A tryptophan on a β-strand was the most distinctive residue of this site, its broad ring available to an approaching helix. The target was a peptidase M16 C-terminal domain-containing protein from Hyphomicrobiales, and the binder was a 63-residue minibinder with two helices.

Target sequence: MYGVIPRADTPPRNRPQEPEPQVHRRVSLSDPRVAQPSLQRSYLVPSYRTAKPGEAEALDVLAQVLGGGQTGRLYRELVAEQGLAAGAGAWYQSTAYDETRFGISASPRPGVTLETLEQAMDGVVAKMAKDGPDDVELARAKTRLTAEAIYARDNQATLARIYGAAWATGISVEDVNRWPDLIKRVSAADVKAAAAHYLVLKRAVTGYLTPPPAAAPAAPEKRS

Starting binder: SDEYEKALKAHVKQFKAYLEKNRKNFGFNIDIEALIELLKKIRKAWVELRDEFKNGKLDDDDQ

In silico complex, binder last:
């Protein structure tokens, strides 16, 4: 049956256009030494050597706001409020010759999948990128960072190691000494901008650390 | 290259000490050696990602 219905030359029906898939790199390791699963996220960020002025200081403060212990936002939201994580933290490898890593880590509570935990962690990062820290979070983060630096200056062996590491990475002794003042100048907007620009999936590698797969399936049993 | 190897070993040692110091923030029962093996896998993928940014295959300027 030929020539019955001409093919319509119609404009494409506008279903929601799918954006190009975002590049999101993932790795995994299943290891018999692992009892508790772990989620690890690593972002490509500048170091003090490669950053624009103020950016690395903002990343230092951001790491403290997000992951500075039990007062950090990751712990408060994932561990205390939502009850999804057994622990969470963040760290910034700030002194490197080249681009470096900003890491976020979390471990799920029993019964929580790594996928669920990852979604909740992404929510915390997105809120930081949208709203930035509040004044209390910002002040606490700056105090913790500068207190550690002041304490280190009272120890000659620690100070010599810090100056040696700075020299090896192209950071002047004067910049090390000025660092607490530079941290004090970081604004909430600087932290917000750093989160929005750098803590994005196209800059990320995500790793799952898991125990080995369970043995063969058990016999069916009653489900609640 | 010997200097690079020494720097890598020192970095791994420092990161291991950081994880031990902050163990409660990462959850109890995390196995540090297994975590370091995962972080090596992450680093390998991270290096490829960094190279793609340097080569212009990934755009740093989203508009």
């Amino acid at each position: 049956m030929y020539g019955v219905i001409p093919r319509a030359d119609t404009p494409p029906r506008n279903r929601p256009q799918e954006p190009e898939p975002q590049v999101h790199r993932r790795v995994s390791l299943s290891d018999p030494r692992v009892a508790q699963p772990s989620l690890q996220r690593s972002y490509l960020v500048p170091s003090y050597r490669t950053a624009k002025p103020g950016e690395a200081e903002a990343l230092d403060v951001l790491a403290q706001v997000l992951g500075g212990g039990q007062t950090g936002r990751l712990y408060r939201e994932l561990v205390a409020e939502q009850g999804l994580a057994a622990g969470a933290g963040a760290w910034y490898q700030s002194t490197a010759y080249d681009e470096t890593r900003f890491g976020i880590s979390a471990s799920p509570r029993p019964g929580v999948t790594l996928e669920t935990l990852e979604q909740a962690m992404d929510g915390v990062v997105a809120k930081m990128a949208k709203d930035g820290p509040d004044d209390v979070e910002l002040a606490r983060a700056k105090t913790r960072l500068t207190a550690e630096a002041i304490y280190a200056r009272d120890n000659q062996a620690t100070l010599a190691r810090i100056y040696g590491a700075a020299w090896a990475t192209g950071i002047s002794v004067e910049d090390v000494n000025r660092w607490p003042d530079l941290i004090k100048r970081v604004s909430a907007a600087d932290v917000k901008a750093a989160a929005a620009h750098y803590l994005v999936l196209k800059r990320a590698v995500t790793g799952y650390l898991t125990p080995p797969p369970a043995a063969a399936p058990a016999a069916p049993e009653k489900r609640s | 290259s010997d200097e690079y190897e020494k720097a890598l070993k020192a970095h791994v040692k420092q990161f291991k000490a950081y994880l031990e110091k902050n163990r409660k923030n990462f959850g109890f029962n995390i196995d540090i050696e297994a975590l370091i093996e995962l972080l090596k896998k992450i680093r390998k993928a991270w290096v490829e990602l960094r190279d793609e940014f340097k080569n212009g295959k990934l755009d740093d300027d989203d508009q």

All structures and effects reported here came from computed predictions of the interface, and none was measured.

In the starting model, the binder's first helix lay against target Trp91. Its second helix crossed the target's strands, covering Leu29, Leu44, Val205 and Leu209, and ended among charged side chains. Each candidate was built on the baseline, the best design up to that point, and ranked against it. Only mutations from favored candidates were carried forward.

## Candidate 1: position 53

Changing Phe53 to Arg, late in the second helix, left the ranking about the same. The phenyl ring had rested against target Leu44, Lys202 and Arg203. Arginine still reached target Leu44 and formed a salt bridge with target Glu99, but brought its positive charge near target Arg203. Binder His11 also lost its hydrogen bonds to target Gln93 and Arg101, so gains and losses may have cancelled.

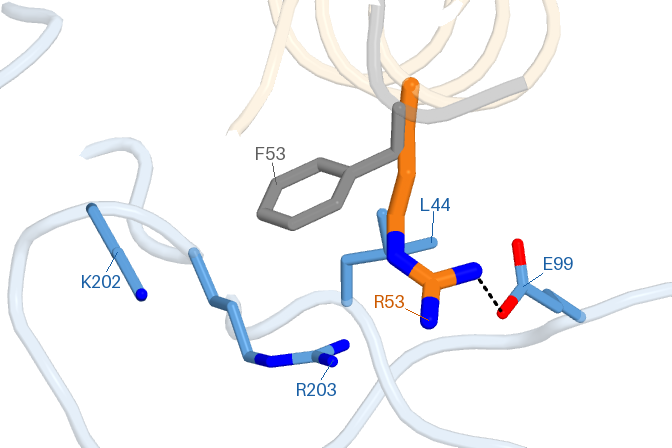
Phe53 to Arg, with the old side chain in gray, the new one in orange, and target Leu44, Glu99, Lys202 and Arg203 in blue. The close-ups each come from a single predicted structure, whose polar contacts are dashed; the description keeps to bonds found in a majority of the models.

## Candidate 2: position 52

The calculation was indifferent to Glu52 to Ala. This second-helix glutamate had formed a salt bridge with target Arg25, which the short alanine only grazed. The ion pair apparently contributed little, as often happens when water competes for both charges.

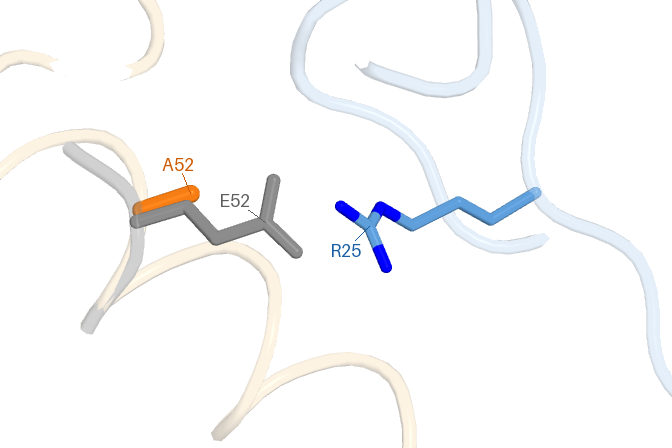
Glu52 to Ala beside target Arg25.

## Candidate 3: position 52

Glu52 to Gln was likewise neither favored nor disfavored. The neutral amide replaced the salt bridge to target Arg25 with a hydrogen bond, and binder Asp60 settled against target His197. Preserving a polar link offered no evident advantage over alanine.

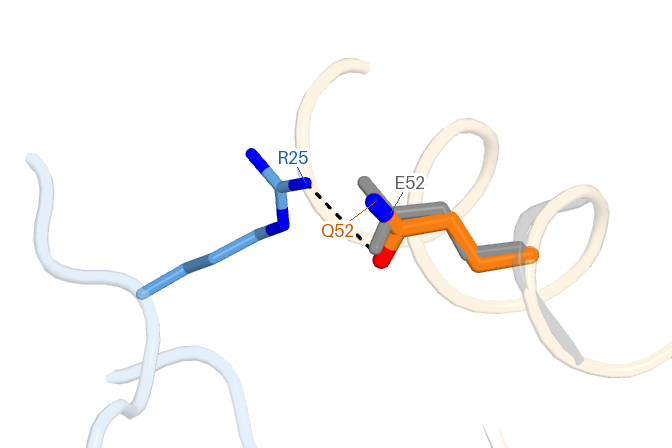
Glu52 to Gln, shown with target Arg25.

## Candidate 4: positions 14 and 54

Gln14 to Phe, made together with Lys54 to Arg, was favored by the calculation, and both mutations entered the baseline. Gln14, on the first helix, had made no lasting contact, whereas phenylalanine lay against target Trp91, Tyr92 and Gln93. On the second helix, Arg54 kept the lysine's salt bridge to target Asp98 and added one to target Glu99.

Elsewhere, binder Phe26 met target Gly87 and binder Asp60 met target His197, while binder His11 eased off target Gln93. Covering an aromatic patch and engaging neighboring acids were both plausible benefits, and this candidate could not separate them.

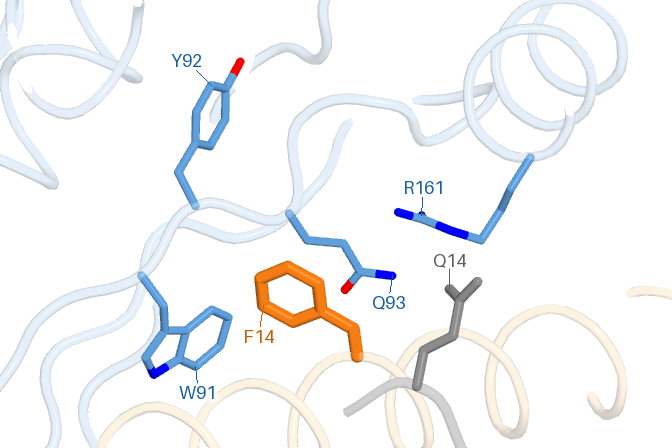
Gln14 to Phe among target Trp91, Tyr92, Gln93 and Arg161.

## Candidate 5: position 62

Asp62 to Tyr, in the binder's tail, ranked level with the baseline. Aspartate had only brushed target Lys202, while tyrosine leaned on target His197. A contact made by a presumably mobile tail may have been too loosely held to matter.

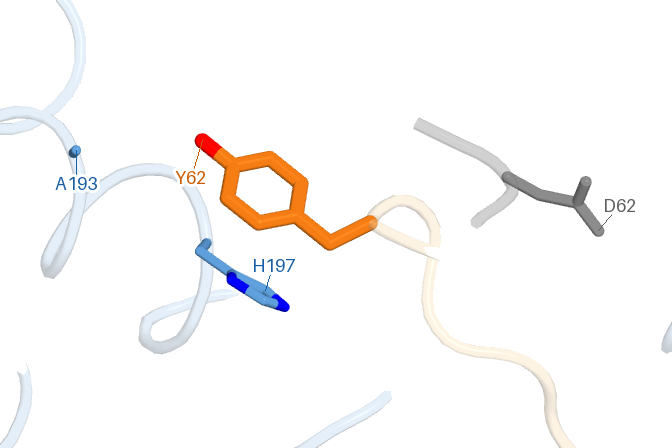
Asp62 to Tyr near target Ala193 and His197, with the old binder laid onto the new pose.

## Candidate 6: position 26

The calculation favored Phe26 to Leu, which was carried forward. At the end of the first helix, phenylalanine had contacted target Gly87, Ala88 and Ser105. Leucine retained the last two, and its backbone gained a hydrogen bond to target Ser107. Binder His11 also regained its packing against target Gln93. The smaller side chain may have let the main chain sit more comfortably against these small strand residues.

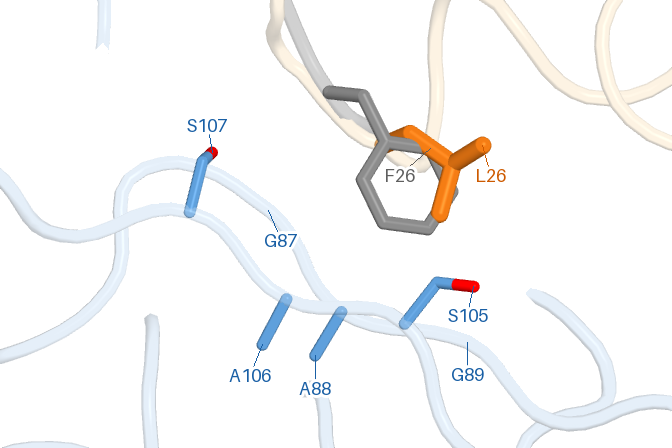
Phe26 to Leu with target Gly87, Ala88, Ser105 and Ser107.

## Candidate 7: positions 18 and 58

Tyr18 to Met with Leu58 to Arg was disfavored by the calculation, and neither was kept. Tyr18, on the first helix, had nestled against target Ala90 and Trp91 and hydrogen-bonded to that alanine's backbone. Methionine found no stable partner. In the tail, Leu58 had scarcely reached target Arg25 and Lys202. Arginine contacted target Gln22 and bonded to the backbone of target Lys202, but sat near the like charge of target Arg25.

The pose shifted, with binder His11 losing its links to target Gln93 and Arg101 and binder Asp31 gaining a salt bridge to target Arg33. Loss of the tyrosine, charge repulsion or both could have been responsible.

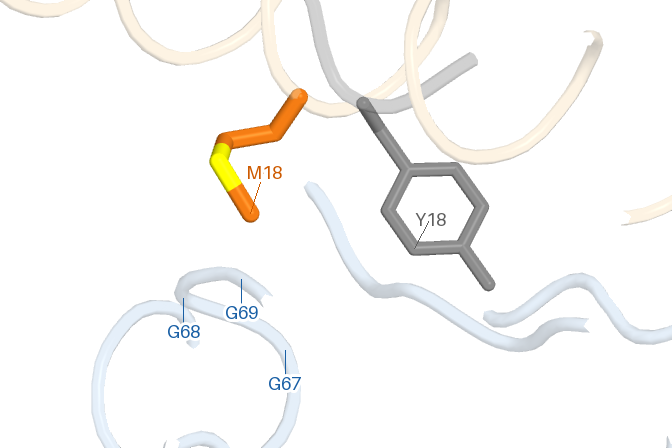
Tyr18 to Met near target Gly67, Gly68 and Gly69, with the old binder superimposed on the new pose.

## Candidate 8: position 43

Arg43 to Phe, midway along the second helix, was favored by the calculation and joined the baseline. The arginine had stood close to target Arg101, placing two positive charges together. Phenylalanine instead packed against that side chain. The mutation probably relieved repulsion while supplying a flat aromatic face, a good chemical partner for arginine. Binder His11 again lost its packing on target Gln93, without cancelling the gain.

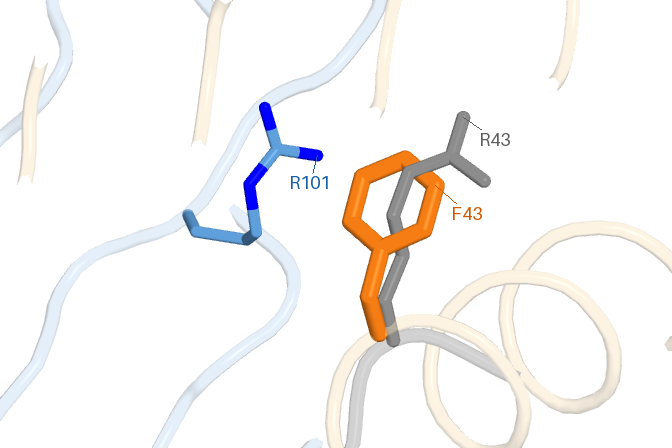
Arg43 to Phe next to target Arg101.

## Candidate 9: positions 28 and 53

Pairing Phe28 to Gly with Phe53 to Tyr made no clear difference. Position 28, in the loop between the helices, only skimmed target Gln36 with either residue. Tyr53 kept the ring's contacts with target Leu44 and Arg203 but lost target Lys202. Other changes were mixed: binder Asn25 gained a hydrogen bond to target Gln70, and binder Leu49 exchanged target Ala204 for target Leu44.

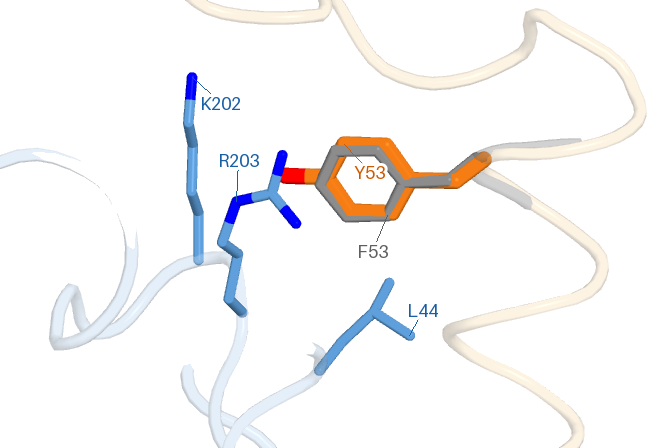
Phe53 to Tyr with target Leu44, Lys202 and Arg203.

## Candidate 10: position 31

Asp31 to Ser was neutral in the calculation. Both versions of this loop residue rested against target Arg33. The aspartate had formed no salt bridge there in the baseline, which may explain why a small uncharged residue served equally well.

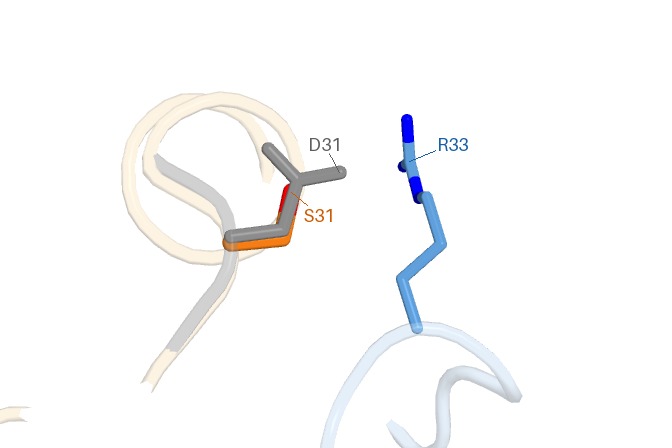
Asp31 to Ser beside target Arg33.

## Candidate 11: position 63

No preference emerged for Gln63 to Leu. The binder's last residue traded a glancing contact with target His197 for an equally faint one with target Lys202. The added hydrophobic surface apparently found nowhere to bury itself.

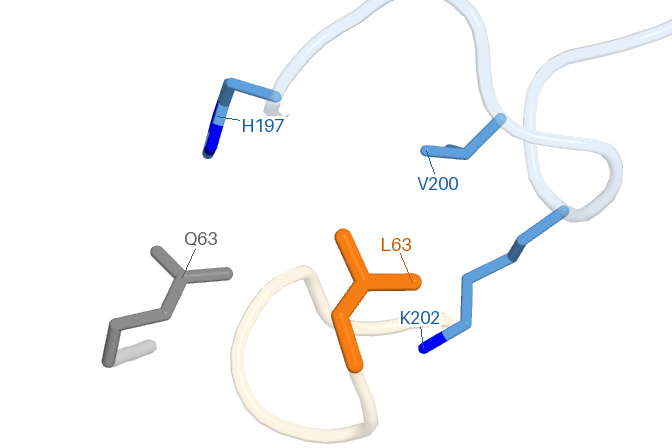
Gln63 to Leu near target His197, Val200 and Lys202, with the old binder overlaid on the new pose.

## Candidate 12: positions 27 and 33

Gly27 to Leu and Glu33 to Tyr together ranked alongside the baseline. In the loop, leucine remained at the fringe of target Ala86 and Gly87, much as glycine had. Early in the second helix, tyrosine hardly engaged target Arg33, and neither had glutamate. The extra bulk added no firm contact, and binder Leu26 lost its backbone hydrogen bond to target Ser107, suggesting that this bond alone did not explain that leucine's earlier benefit.

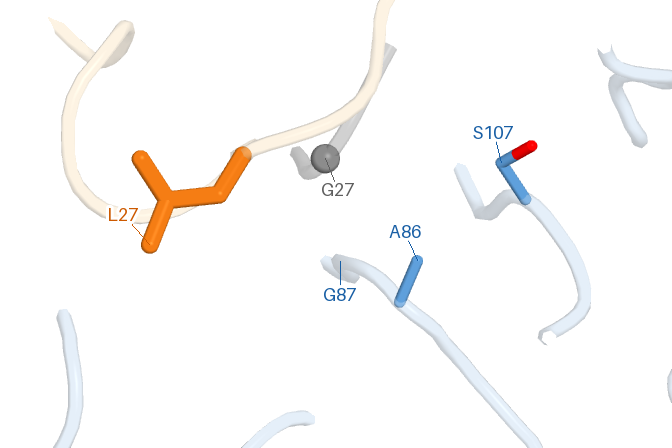
Gly27 to Leu with target Ala86, Gly87 and Ser107.

## Candidate 13: positions 35 and 59

The calculation neither favored nor disfavored Leu35 to Gln combined with Asp59 to Thr. Leu35, on the second helix, had lain against target Gln40 and Leu209. Glutamine kept the latter contact and hydrogen-bonded to target Ser38 and Gln40, while binder Trp46 lost its bond to the backbone of target Thr100. The new bonds may only have repaid the cost of taking an amide out of water. In the tail, position 59 held target Lys202 through its backbone with either side chain.

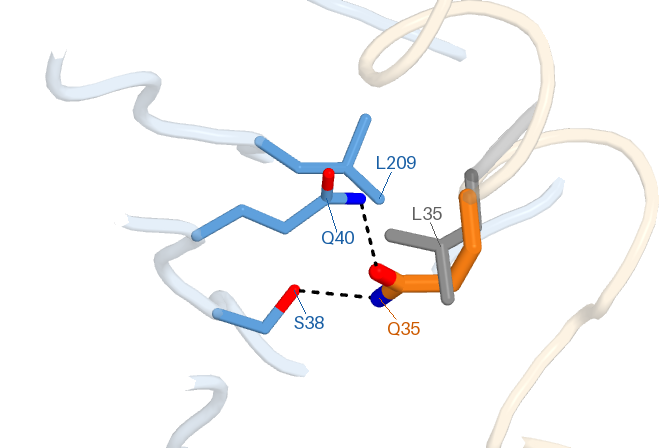
Leu35 to Gln among target Ser38, Gln40 and Leu209.

## Candidate 14: positions 18 and 24

Tyr18 to Trp with Lys24 to Gly, both on the first helix, came out about even with the baseline. Tryptophan preserved the tyrosine's packing and its hydrogen bond to the backbone of target Ala90, and extended to target Gly89 and Ser105. Position 24 had no steady partner before or after, but neighboring Asn25 lost its main-chain bond to target Ala88. The result was consistent with position 18 accepting either ring, since both carry a hydrogen-bond donor.

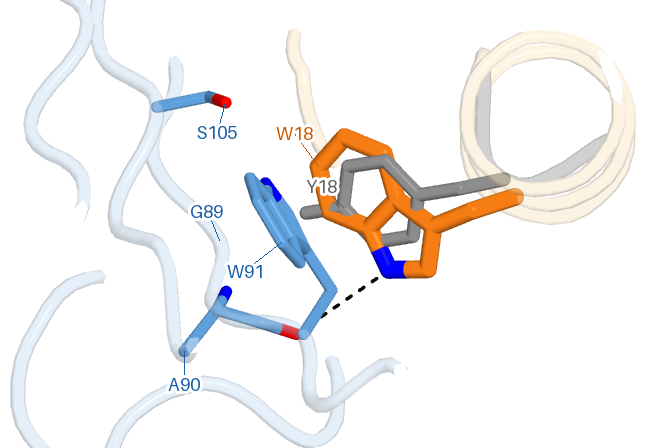
Tyr18 to Trp with target Gly89, Ala90, Trp91 and Ser105.

## Candidate 15: position 54

Reversing a charge with Arg54 to Glu left the calculation essentially unmoved. The salt bridges to target Asp98 and Glu99 disappeared, glutamate found no replacement, and binder Arg50 drew away from target Glu99. Those bridges therefore seemed dispensable. This pointed indirectly to Phe14 as the likelier source of the gain in candidate 4, although that mutation was never tested alone.

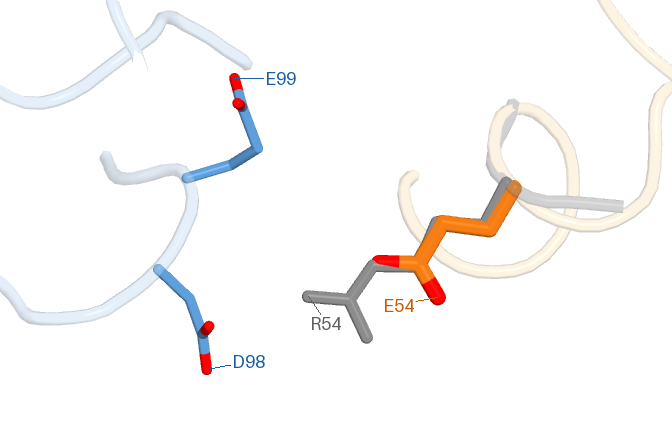
Arg54 to Glu near target Asp98 and Glu99.

## Candidate 16: position 25

Asn25 to Asp, near the end of the first helix, had no appreciable effect. Both residues touched target Gly69 and made a backbone-to-backbone hydrogen bond with target Ala88. A similarly shaped side chain could reasonably preserve an interaction carried by the main chain.

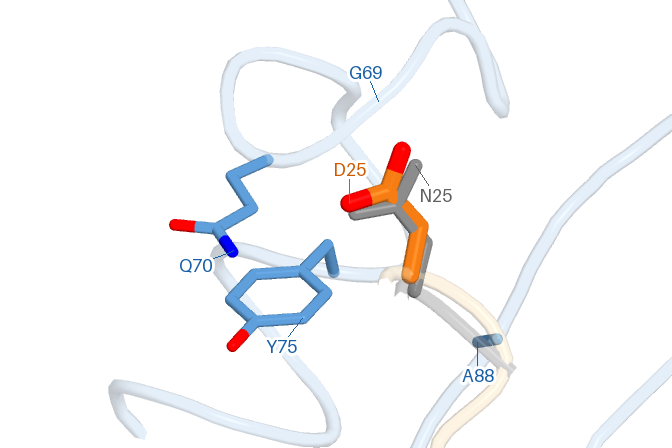
Asn25 to Asp with target Gly69, Gln70, Tyr75 and Ala88.

## Candidate 17: position 53

With Phe53 to Leu, the ranking held steady. Leucine kept the contact with target Leu44 but gave up target Lys202 and Arg203, while binder Arg50 gained a salt bridge to target Asp98. Every residue tried at position 53 reached target Leu44, so an aromatic ring appeared unnecessary.

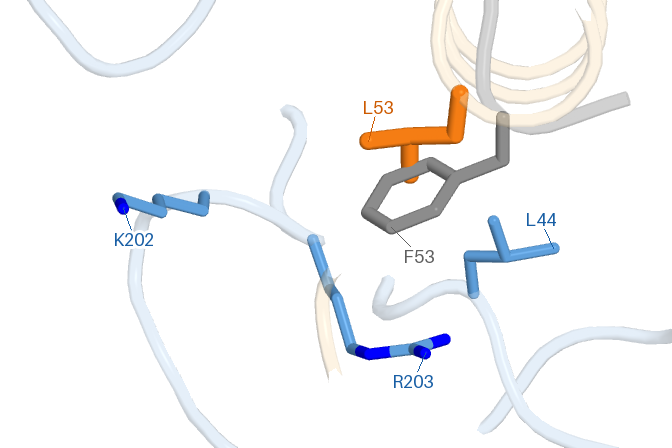
Phe53 to Leu beside target Leu44, Lys202 and Arg203.

## Candidate 18: position 52

Glu52 to Arg drew no preference from the calculation. The salt bridge with target Arg25 gave way to two neighboring positive charges, so the contacts alone did not explain the tolerance. Together with the alanine and glutamine variants, this suggested that charge mattered little here, perhaps because water screened it.

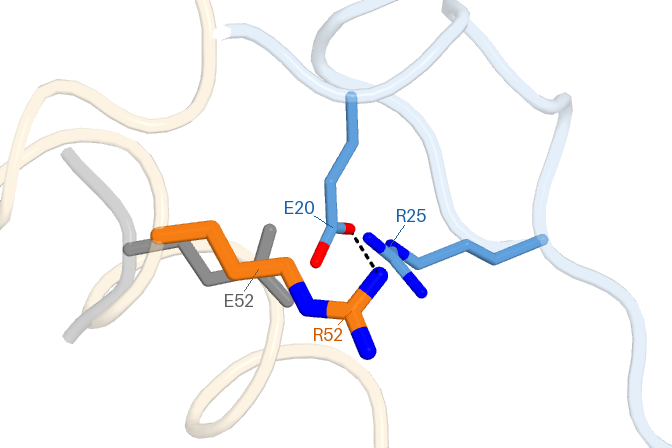
Glu52 to Arg with target Glu20 and Arg25.

## The resulting design

Candidate 8 was the best overall, and the calculation favored it over the start by a large margin. It carried Gln14 to Phe, Phe26 to Leu, Arg43 to Phe and Lys54 to Arg, and its interface was predicted with confidence.

Final binder: SDEYEKALKAHVKFFKAYLEKNRKNLGFNIDIEALIELLKKIFKAWVELRDEFRNGKLDDDDQ

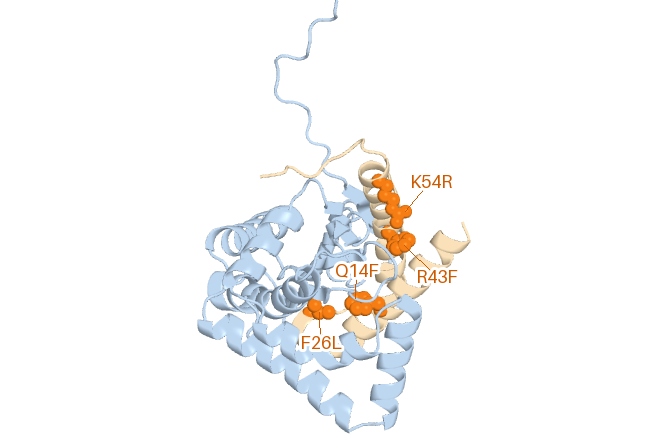
The whole final complex, with the target in pale blue, the binder in pale orange, and side chains that differ from the start as orange spheres.

## What the predictions favored

On the first helix, the predictions favored rings gathered around target Trp91: binder His11, Phe14, Phe15 and, at position 18, a tyrosine or tryptophan able to bond to the backbone of target Ala90. Leucine was preferred to phenylalanine at position 26, against target Ala88 and Ser105.

On the second helix, binder Leu38, Ile42, Ala45, Trp46 and Leu49 formed a hydrophobic stripe across the target's strands, although their importance was inferred from contacts alone. Position 43, facing target Arg101, did better with an uncharged aromatic side chain than with arginine.

The features to avoid were a positive charge at position 43 and the combination of removing the ring at 18 with adding arginine at 58. Salt bridges at positions 52 and 54, extra hydrogen bonds at 35 and added bulk in the loop or tail made little apparent difference. Predicted binding seemed to rest mainly on well-fitted nonpolar and aromatic side chains along the two helices, especially around target Trp91 and Arg101.